Recognition of a Gemella glutaredoxin domain by an antibody Fv

The target is a glutaredoxin domain-containing protein from Gemella, possibly represented here by a single domain.

Target sequence: MEYILYFAETCPDTAPFKEKLAELGITYKEVEVMSSLKNFKEFLFVRDTYTQFEGIRGNMKIGIPCLVISESECILELSELTKLK

The binder is an antibody Fv with this starting sequence: VH: EVQLVQSGAEVKKPGSSVKVSCKASGGTLRLMEISWVRQAPGQGLEWMGGIEPLVDTRNYAQKFQGRVTITADESTSTAYMELSSLRSEDTAVYYCARLPDGSPYLVSWGQGTLVTVSS VL: NFMLTQPHSVSESPGKTVTISCTRSSGDISKKYIYWYQQRPGSAPTTVIYRHTERPSGVPDRFSGSIDSSSNSASLTISGLKTEDEADYYCQSYNILQPQFVFGGGTKLTVL

Folding the sequences together gives this model.
């Protein structure tokens, strides 16, 4: 199952996140959320589907970078990427 | 308040096609996300596909890929679902419904359209 | 990929409380929202619970939703049962990776 990374090039957390994924040898499909309305709405659908965004919604946060790793799991924090060994 | 009103019941022969309409009022169809769900007699709900006209996207359930076409005509505020190569198993009530602002659940359901496929 | 499994039917007396279960076959149910619909005979479904526990405006507070991570299930609980609650009830989730709505098989509630 292919992982999907939702990110924006302008987000300062993007580079560290991608660097860590490269260190771990993890491949993924890229979705740049600011590049089109379609990509943005695709991310909003993810943001409304996973319960992990409950602390994001309503708190002035976008919730990117976001790595979707399975139907039931996504990773929002750089420090949690080490779980993907 | 958004309301969805569907076309009337249809009787079809096997091998033919049906096109069910879903007229939206109380909002702008271009800004809506519309899904189609069917229900065979005595059976559960089955999602068929949906359309988001604003971003020109369509998604179809794998089961119906190749047989279903979902369209929208913004000038008449009407969405359509066309199912081809009909079989008796396609006998069902067909519903349209709206997703609220990209959220993955269904509201403002139409009244349903019974399609009967018999020889 | 996952399925949602519901009992085929449940029954209970007016004024009592009934619980309808919805078990997710794979993946942690606490990570993905469950929604609930009521469908009276001859009518379209209506939403009674969204995002596990939230009630739309106009839905009586005797309807509530919950989840149980240990059984990987969601529940719709209807207290103070009324004869008007007699309906079919469906749980639903969404498969993000194979974009589709996933419905449970439905539960017929009889109020005796």
């Amino acid at each position: 199952m292919e992982y999907i990374l939702y990110f924006a090039e302008t987000c300062p957390d993007t580079a560290p996140f991608k660097e860590k994924l490269a260190e771990l040898g993890i491949t993924y499909k890229e979705v740049e959320v600011m590049s089109s309305l379609k990509n943005f709405k695709e991310f909003l659908f993810v943001r409304d589907t996973y319960t992990q965004f409950e602390g994001i919604r309503g708190n002035m946060k976008i919730g990117i970078p976001c790595l979707v790793i399975s139907e039931s799991e996504c990773i929002l924090e750089l420090s949690e990427l080490t779980k993907l060994k | 308040e958004v309301q969805l009103v569907q076309s009337g019941a249809e009787v079809k022969k096997p091998g033919s096609s049906v096109k069910v309409s879903c007229k939206a009022s109380g909002g702008t169809l271009r800004l809506m996300e519309i899904s189609w769900v069917r229900q065979a007699p005595g059976q559960g709900l089955e999602w068929m596909g949906g359309i988001e006209p604003l971003v020109d996207t369509r998604n179809y359930a794998q089961k119906f890929q190749g047989r279903v076409t979902i369209t929208a005509d913004e000038s008449t505020s009407t969405a359509y679902m066309e199912l081809s190569s009909l079989r008796s198993e396609d006998t069902a009530v067909y519903y349209c419904a709206r997703l609220p602002d990209g959220s993955p659940y269904l509201v403002s359901w139409g009244q349903g359209t019974l399609v009967t496929v018999s020889s | 990929n996952f399925m949602l499994t519901q009992p085929h039917s449940v029954s209970e007396s007016p004024g009592k409380t009934v619980t309808i279960s919805c078990t997710r076959s794979s993946g942690d149910i606490s990570k993905k929202y469950i929604y609930w619909y009521q469908q009276r005979p001859g009518s379209a479904p209506t939403t009674v619970i969204y995002r596990h526990t939230e009630r739309p405006s106009g839905v009586p507070d005797r309807f509530s939703g919950s989840i149980d991570s240990s059984s990987n299930s969601a529940s719709l609980t209807i207290s103070g049962l009324k004869t008007e609650d007699e309906a079919d009830y469906y749980c639903q989730s969404y498969n993000i990776l194979q974009p589709q709505f996933v419905f449970g098989g439905g539960t017929k509630l009889t109020v005796l």

Numbering is sequential along each chain. Binder residues are labelled VH or VL, and unlabelled residues are the target's. All structures and binding effects described here are computed, not measured.

The site runs along a helical surface bearing Leu37, Lys38, Lys41, Phe45, Val46, Asp48 and Thr49, continues through Tyr50, Thr51 and Glu54, and takes in Met1 and the stretch from Ser70 to Glu73. VH covers the Lys41 end, VL covers the Thr51 and Glu71 end, and they meet over Phe45.

The first variant changes VH proline 104 to valine, VL isoleucine 96 to valine and VL glutamine 98 to threonine. The proline, in CDR-H3, rests on Phe45 and Asp48. In CDR-L3, the isoleucine touches Phe45, Val46 and Tyr50 and makes a backbone hydrogen bond to Glu71, while the glutamine has no steady partner. The edits are predicted to boost binding, and this becomes the running best. VH Val104 keeps both contacts and adds a backbone hydrogen bond to Asp48, VL Val96 settles on Val46 and Thr49, and VH Glu33 replaces VH Glu52 in pairing with Lys41. Removing proline frees a backbone NH, which may help, though no edit is tested alone.

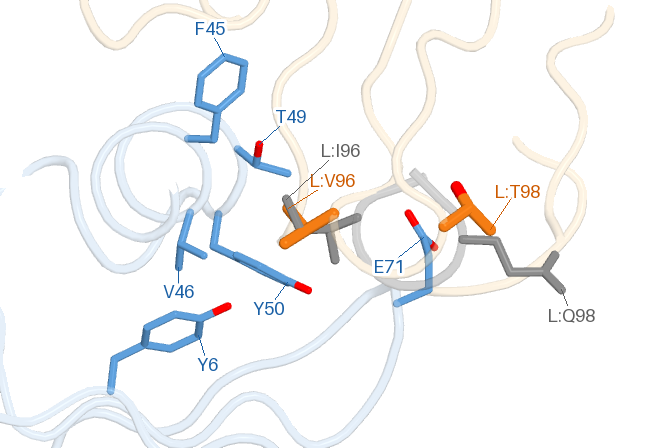
VL isoleucine 96 to valine and VL glutamine 98 to threonine, with old side chains gray, new ones orange, and target residues, including Phe45, Val46 and Tyr50, blue. Each close-up shows one of several predicted models, with close polar atoms joined by dashes; the text counts only contacts that most of the models share.

The second variant changes VH glycine 102 to arginine, VL lysine 32 to tyrosine and VL histidine 52 to asparagine. The glycine grazes Leu44, Phe45 and Asp48, and the histidine grazes Thr51. The lysine lies against Thr49, Tyr50 and Ser72 and forms a salt bridge with Glu71. This set is predicted to diminish binding greatly and is dropped. No reliable pose emerges, so contacts cannot explain the loss.

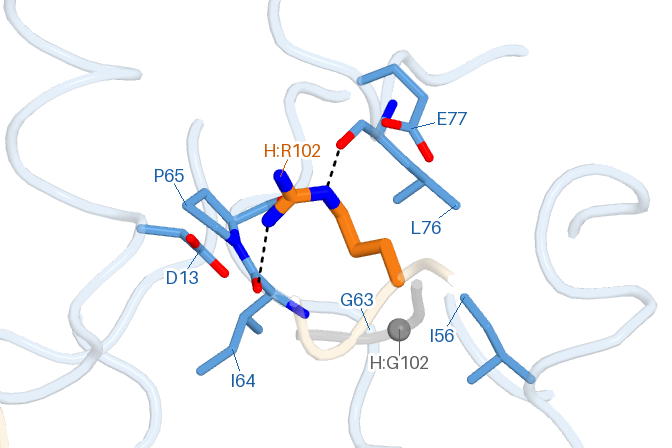
VH glycine 102 to arginine, with the old binder overlaid on the new pose and Asp13, Ile56 and Ile64 drawn.

Next, VH glutamate 52 goes to aspartate, VL arginine 51 to leucine and VL leucine 97 to valine. The glutamate skims Lys41 and Phe45, the arginine pairs with Asp48 close to Arg57, and the leucine touches Met1 and Glu71. Predicted binding is sharply diminished, and the running best stands. The placement of the Fv is too uncertain to suggest a cause.

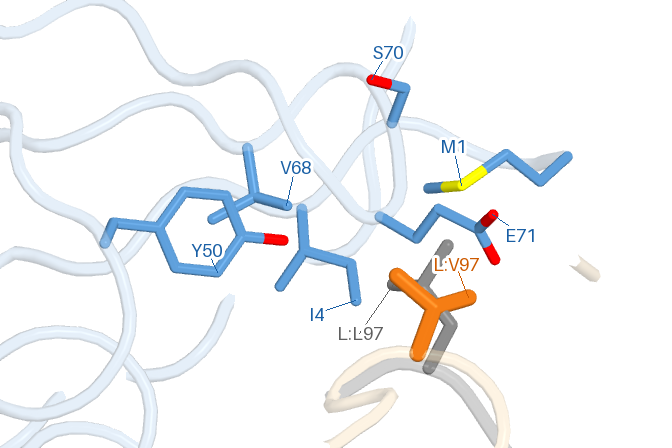
VL leucine 97 to valine, shown with Met1, Ser70 and Glu71.

The fourth variant changes VH glutamate 33 to aspartate, VH glycine 102 to aspartate and VL lysine 32 to leucine. The glutamate, in CDR-H1, pairs with Lys41 and touches Phe45. The glycine sits loosely by Asp48, and the lysine, in CDR-L1, reaches across Thr49 and Tyr50 to Glu71. Together the edits are predicted to boost binding, and all three pass into the running best. VH Asp33 keeps the Lys41 salt bridge, which VH Glu52 rejoins as VH Asp101 leaves it. VL Leu32 covers Thr49 and Tyr50 without bonding to Glu71, and VH Asp102 only brushes Asp48. Better placed charges around Lys41 and a nonpolar cover for Tyr50 are both plausible reasons.

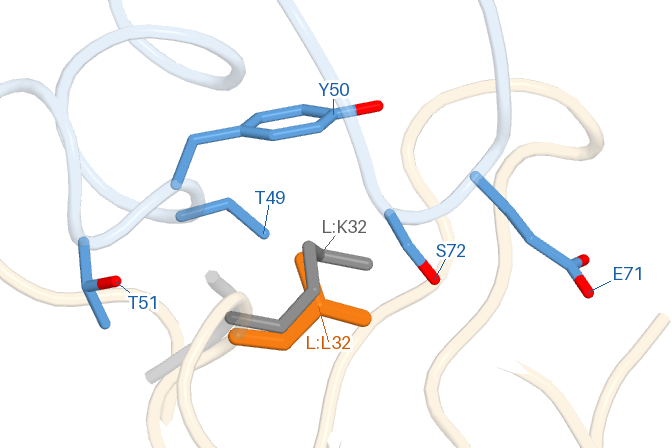
VL lysine 32 to leucine, shown with Thr49, Tyr50 and Glu71.

In the fifth, VH valine 55 goes to isoleucine, VH leucine 106 to phenylalanine and VL histidine 52 to asparagine. The valine, in CDR-H2, rests on Leu37, Lys38 and Lys41, the leucine has no steady contact, and the histidine grazes Thr51. Binding is predicted to stay about the same, so the edits are not kept. Each new residue repeats its predecessor's contacts or lack of them, suggesting some tolerance at these positions.

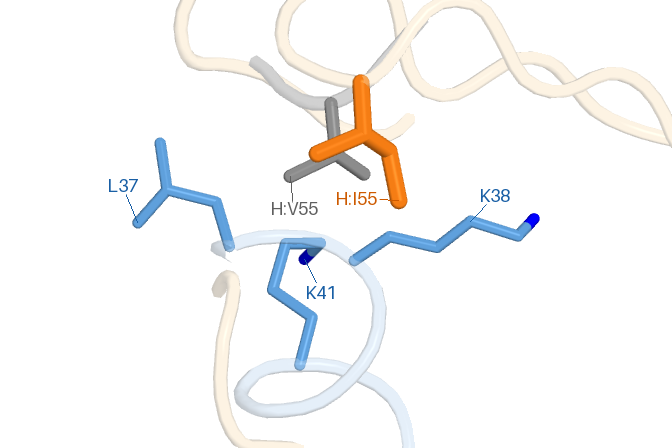
VH valine 55 to isoleucine, shown with Leu37, Lys38 and Lys41.

The sixth changes VL arginine 51 to asparagine, VL tyrosine 94 to leucine and VL leucine 97 to asparagine. The arginine is near Arg57, the tyrosine lies on Phe45 and Thr49, and the leucine meets Met1, Ser70 and Glu71. The combination is predicted to diminish binding greatly and is set aside. Thinner CDR-L3 packing may contribute, but there is no dependable pose to show it.

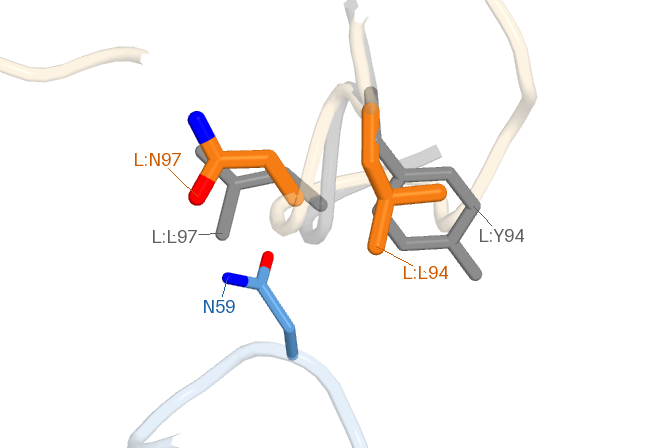
VL leucine 97 to asparagine and VL tyrosine 94 to leucine, with the old binder overlaid on the new pose and Asn59 drawn.

Another variant takes VH valine 104 to asparagine, VL valine 96 to phenylalanine and VL leucine 97 to phenylalanine. VH Val104 touches Phe45 and Asp48, VL Val96 sits among Val46, Thr49 and Tyr50, and VL Leu97 lies by Met1. Modelled binding is much diminished, and nothing is carried forward. VH Asn104 hydrogen-bonds to Thr49 and the Phe45 backbone, VL Phe96 shifts toward Glu42 and Phe45, and VL Phe97 adds Val68. Meanwhile VL Tyr33 loses its packing and backbone bond with Thr49. The rings may pry CDR-L1 away, and a polar amide may be a poor cover for Phe45.

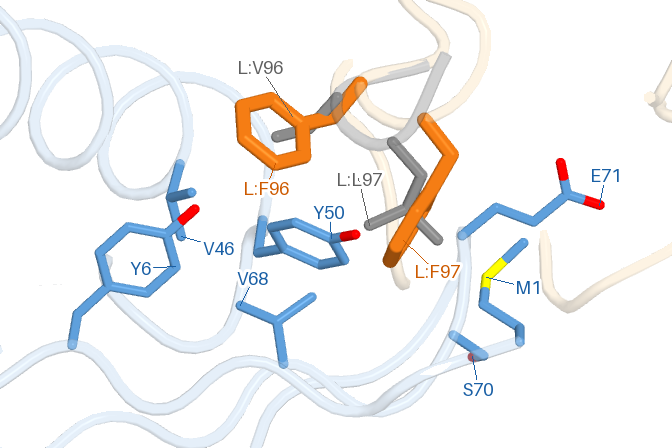
VL valine 96 and VL leucine 97 each changed to phenylalanine, shown with Met1, Val46 and Tyr50.

The eighth variant changes VH leucine 99 to phenylalanine, VH serine 103 to aspartate and VL leucine 32 to tyrosine. VH Leu99 rests on Phe45, the serine brushes Asp48, and VL Leu32 covers Thr49 and Tyr50. These edits are predicted to diminish binding strongly and are discarded. VH Phe99 still meets Phe45, and VL Tyr32 gains a hydrogen bond to Thr49 and contact with Ser72. VH Asp103, however, puts a negative charge near Asp48, from which VH Val104 and VL Tyr33 withdraw. Repulsion or added bulk could outweigh the new bond.

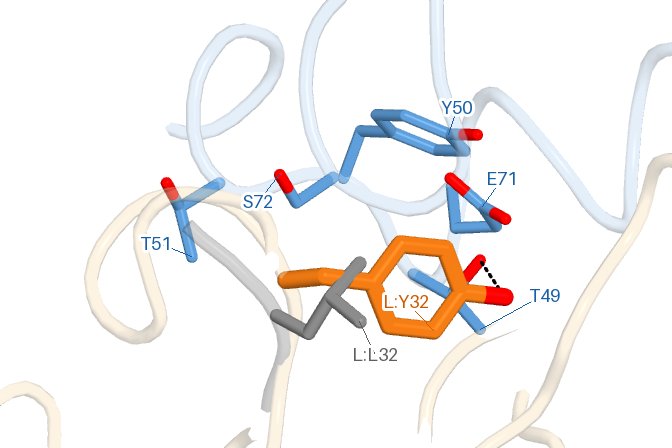
VL leucine 32 to tyrosine, shown with Thr49, Tyr50 and Ser72.

In the ninth, VH aspartate 102 goes to histidine, VL lysine 31 to tyrosine and VL leucine 32 to tyrosine. The aspartate skims Asp48, and the leucine lies on Thr49 and Tyr50. The lysine bonds through its backbone to Thr51, touches Ser72 and pairs with Glu73. Predicted binding is greatly diminished, leaving the running best in place. The pose is unresolved, so crowding and a lost salt bridge remain conjectures.

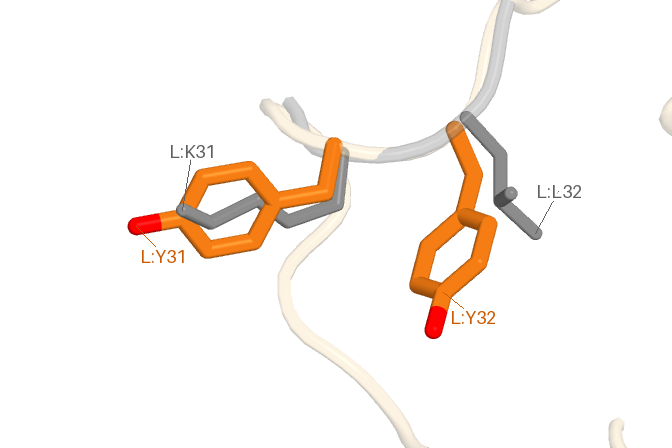
VL lysine 31 and VL leucine 32 each changed to tyrosine, with the old binder overlaid on the new pose and no target residue near enough to draw.

The tenth changes VH aspartate 33 to serine, VH serine 103 to arginine and VL tyrosine 33 to asparagine. The aspartate pairs with Lys41 and the serine grazes Asp48. The tyrosine spans Asp48, Thr49, Thr51 and Glu54, hydrogen-bonding to the last. The variant is predicted to diminish binding and is not kept. Lys41 loses its salt bridges to both VH residue 33 and VH Glu52. VL Asn33 bonds to the backbones of Asp48 and Thr49 but falls short of Thr51 and Glu54. VH Arg103 leans on Asp48, apparently without repaying these losses.

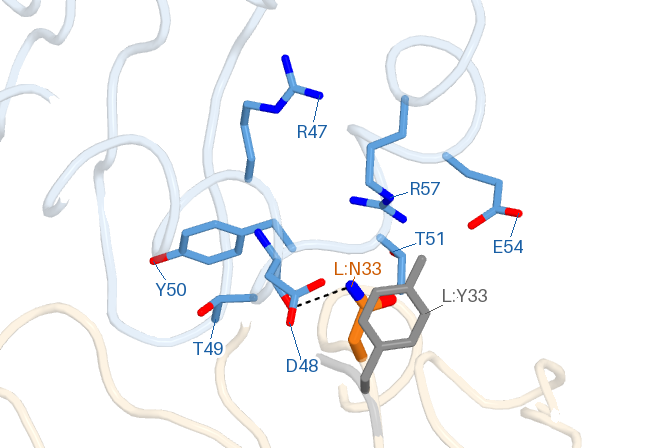
VL tyrosine 33 to asparagine, shown with Asp48, Thr49 and Glu54.

The next variant takes VH aspartate 33 to glycine, VL glycine 27 to glutamate and VL aspartate 28 to leucine. VH Asp33 pairs with Lys41, while both VL residues only skim Ser72. Binding is predicted to diminish, and the running best holds. VL Glu27 hydrogen-bonds to Ser72, but VH Gly33 and VL Leu28 find no steady partner. Both variants lacking an acid at VH position 33 lose ground, which suggests that its salt bridge matters.

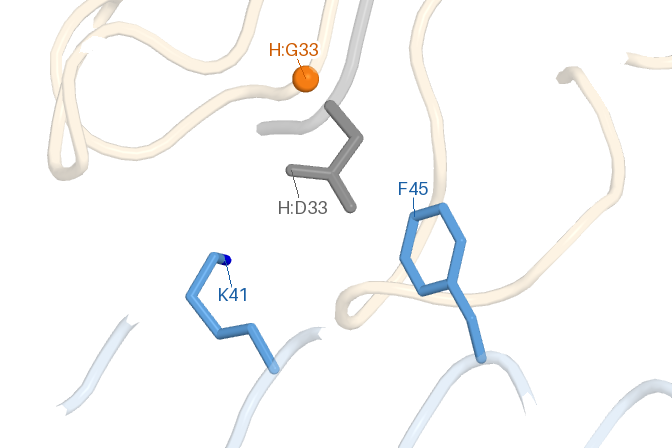
VH aspartate 33 to glycine, shown with Lys41 and Phe45.

The twelfth changes VH serine 103 to tyrosine, VL histidine 52 to leucine and VL leucine 97 to histidine. The serine brushes Asp48, the histidine brushes Thr51, and the leucine meets Met1, Ser70 and Glu71. Predicted binding is essentially unchanged, and so the running best remains. VH Tyr103 reaches Arg57, and VL Leu52 stays peripheral. VL His97 retains Met1 and Glu71 and bonds to the Ser70 backbone. The gains may be offset by VL Leu32 lifting off Thr49 and Tyr50.

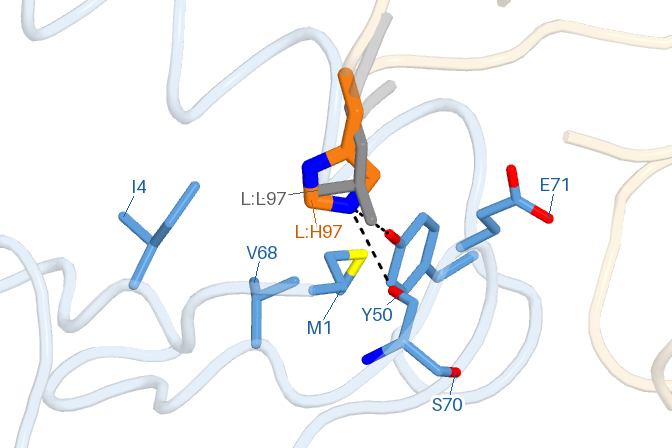
VL leucine 97 to histidine, shown with Met1, Ser70 and Glu71.

In the thirteenth, VH valine 55 goes to asparagine, VH valine 104 to methionine and VL leucine 32 to serine. The old residues cover the patches around Leu37, Phe45 and Tyr50, respectively. The set is predicted to diminish binding severely and is dropped. Turning two nonpolar contacts polar could be costly, though no trustworthy pose supports an explanation.

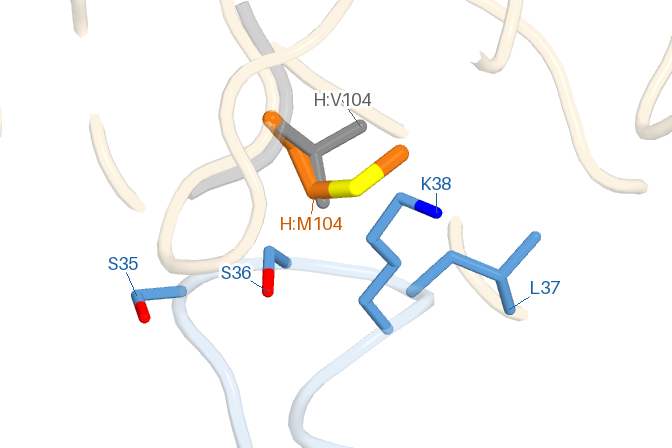
VH valine 104 to methionine, with the old binder overlaid on the new pose and Ser35, Ser36, Leu37 and Lys38 drawn.

The fourteenth changes VH aspartate 101 to tyrosine, VH aspartate 102 to arginine and VL serine 26 to valine. Both aspartates graze Asp48, and the serine grazes Glu71 and Ser72. Computed binding is greatly diminished, so the running best stays. VH Tyr101 has no steady contact, VL Val26 skims Glu71, and VH Arg102 lies on Leu44 close to Arg47. Repulsion between the arginines is a plausible cause, as is removing two acids from a loop facing a helix with several basic residues.

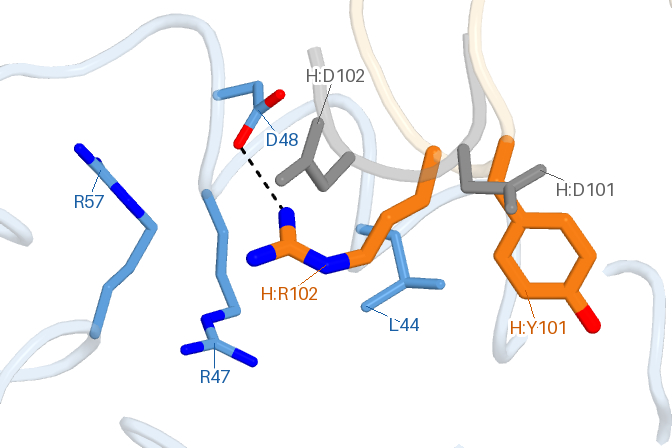
VH aspartate 101 to tyrosine and VH aspartate 102 to arginine, shown with Leu44, Arg47 and Asp48.

The fifteenth changes VL serine 26 to lysine, VL valine 96 to phenylalanine and VL leucine 97 to asparagine. The serine skims Glu71 and Ser72, the valine touches Val46, Thr49 and Tyr50, and the leucine meets Met1, Ser70 and Glu71. The edits are predicted to diminish binding greatly and are not kept. VL Lys26 only brushes Glu71, and VL Asn97 loses Ser70. VL Phe96 spreads across Tyr6, Glu42, Phe45, Val46 and Tyr50, yet VL Tyr33 again lets go of Thr49. The recurrence suggests that a ring at VL position 96 makes its contacts at the neighboring loop's expense.

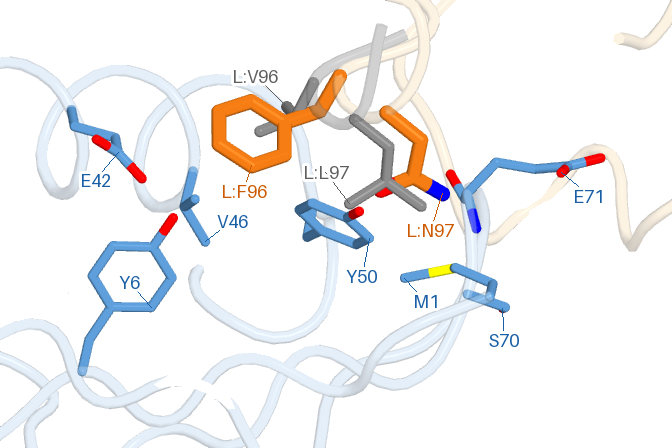
VL valine 96 to phenylalanine and VL leucine 97 to asparagine, shown with Met1, Tyr6, Val46 and Tyr50.

The overall best is the fourth variant, whose accumulated edits are predicted to boost binding greatly over the start. It carries VH Asp33, VH Asp102, VH Val104, VL Leu32, VL Val96 and VL Thr98, and its interface is modelled with confidence.

Final sequence: VH: EVQLVQSGAEVKKPGSSVKVSCKASGGTLRLMDISWVRQAPGQGLEWMGGIEPLVDTRNYAQKFQGRVTITADESTSTAYMELSSLRSEDTAVYYCARLPDDSVYLVSWGQGTLVTVSS VL: NFMLTQPHSVSESPGKTVTISCTRSSGDISKLYIYWYQQRPGSAPTTVIYRHTERPSGVPDRFSGSIDSSSNSASLTISGLKTEDEADYYCQSYNVLTPQFVFGGGTKLTVL

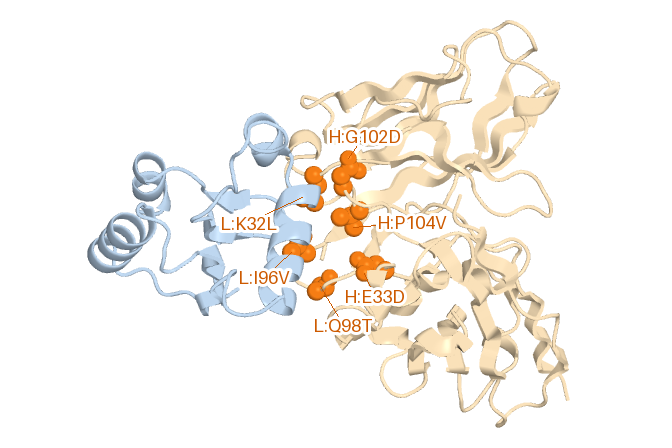
The whole final complex, with the target pale blue, the binder pale orange and side chains that differ from the start as orange spheres.

Against this target, the predictions favor a nonpolar center flanked by paired charges. Acids at VH positions 33 and 52 meet Lys41, and VL Lys31 meets Glu73. Between them, VH Leu99, VH Val104 and VL Tyr94 surround Phe45, while modest aliphatic side chains at VL positions 32 and 96 cover Thr49 and Tyr50. VL Tyr33 joins a backbone bond at Thr49 to a side chain long enough to reach Glu54. At the edges, VH position 55 accepts valine or isoleucine, and VL position 97 leucine or histidine.

Because the edits come in groups, the cautions are inferences. The predictions disfavor phenylalanine at VL position 96, tyrosine or serine at VL position 32, arginine at VH position 102, and loss of the acid at VH position 33. They favor keeping CDR-L1 seated on Thr49 and Thr51 over gaining contacts through bulk at the center.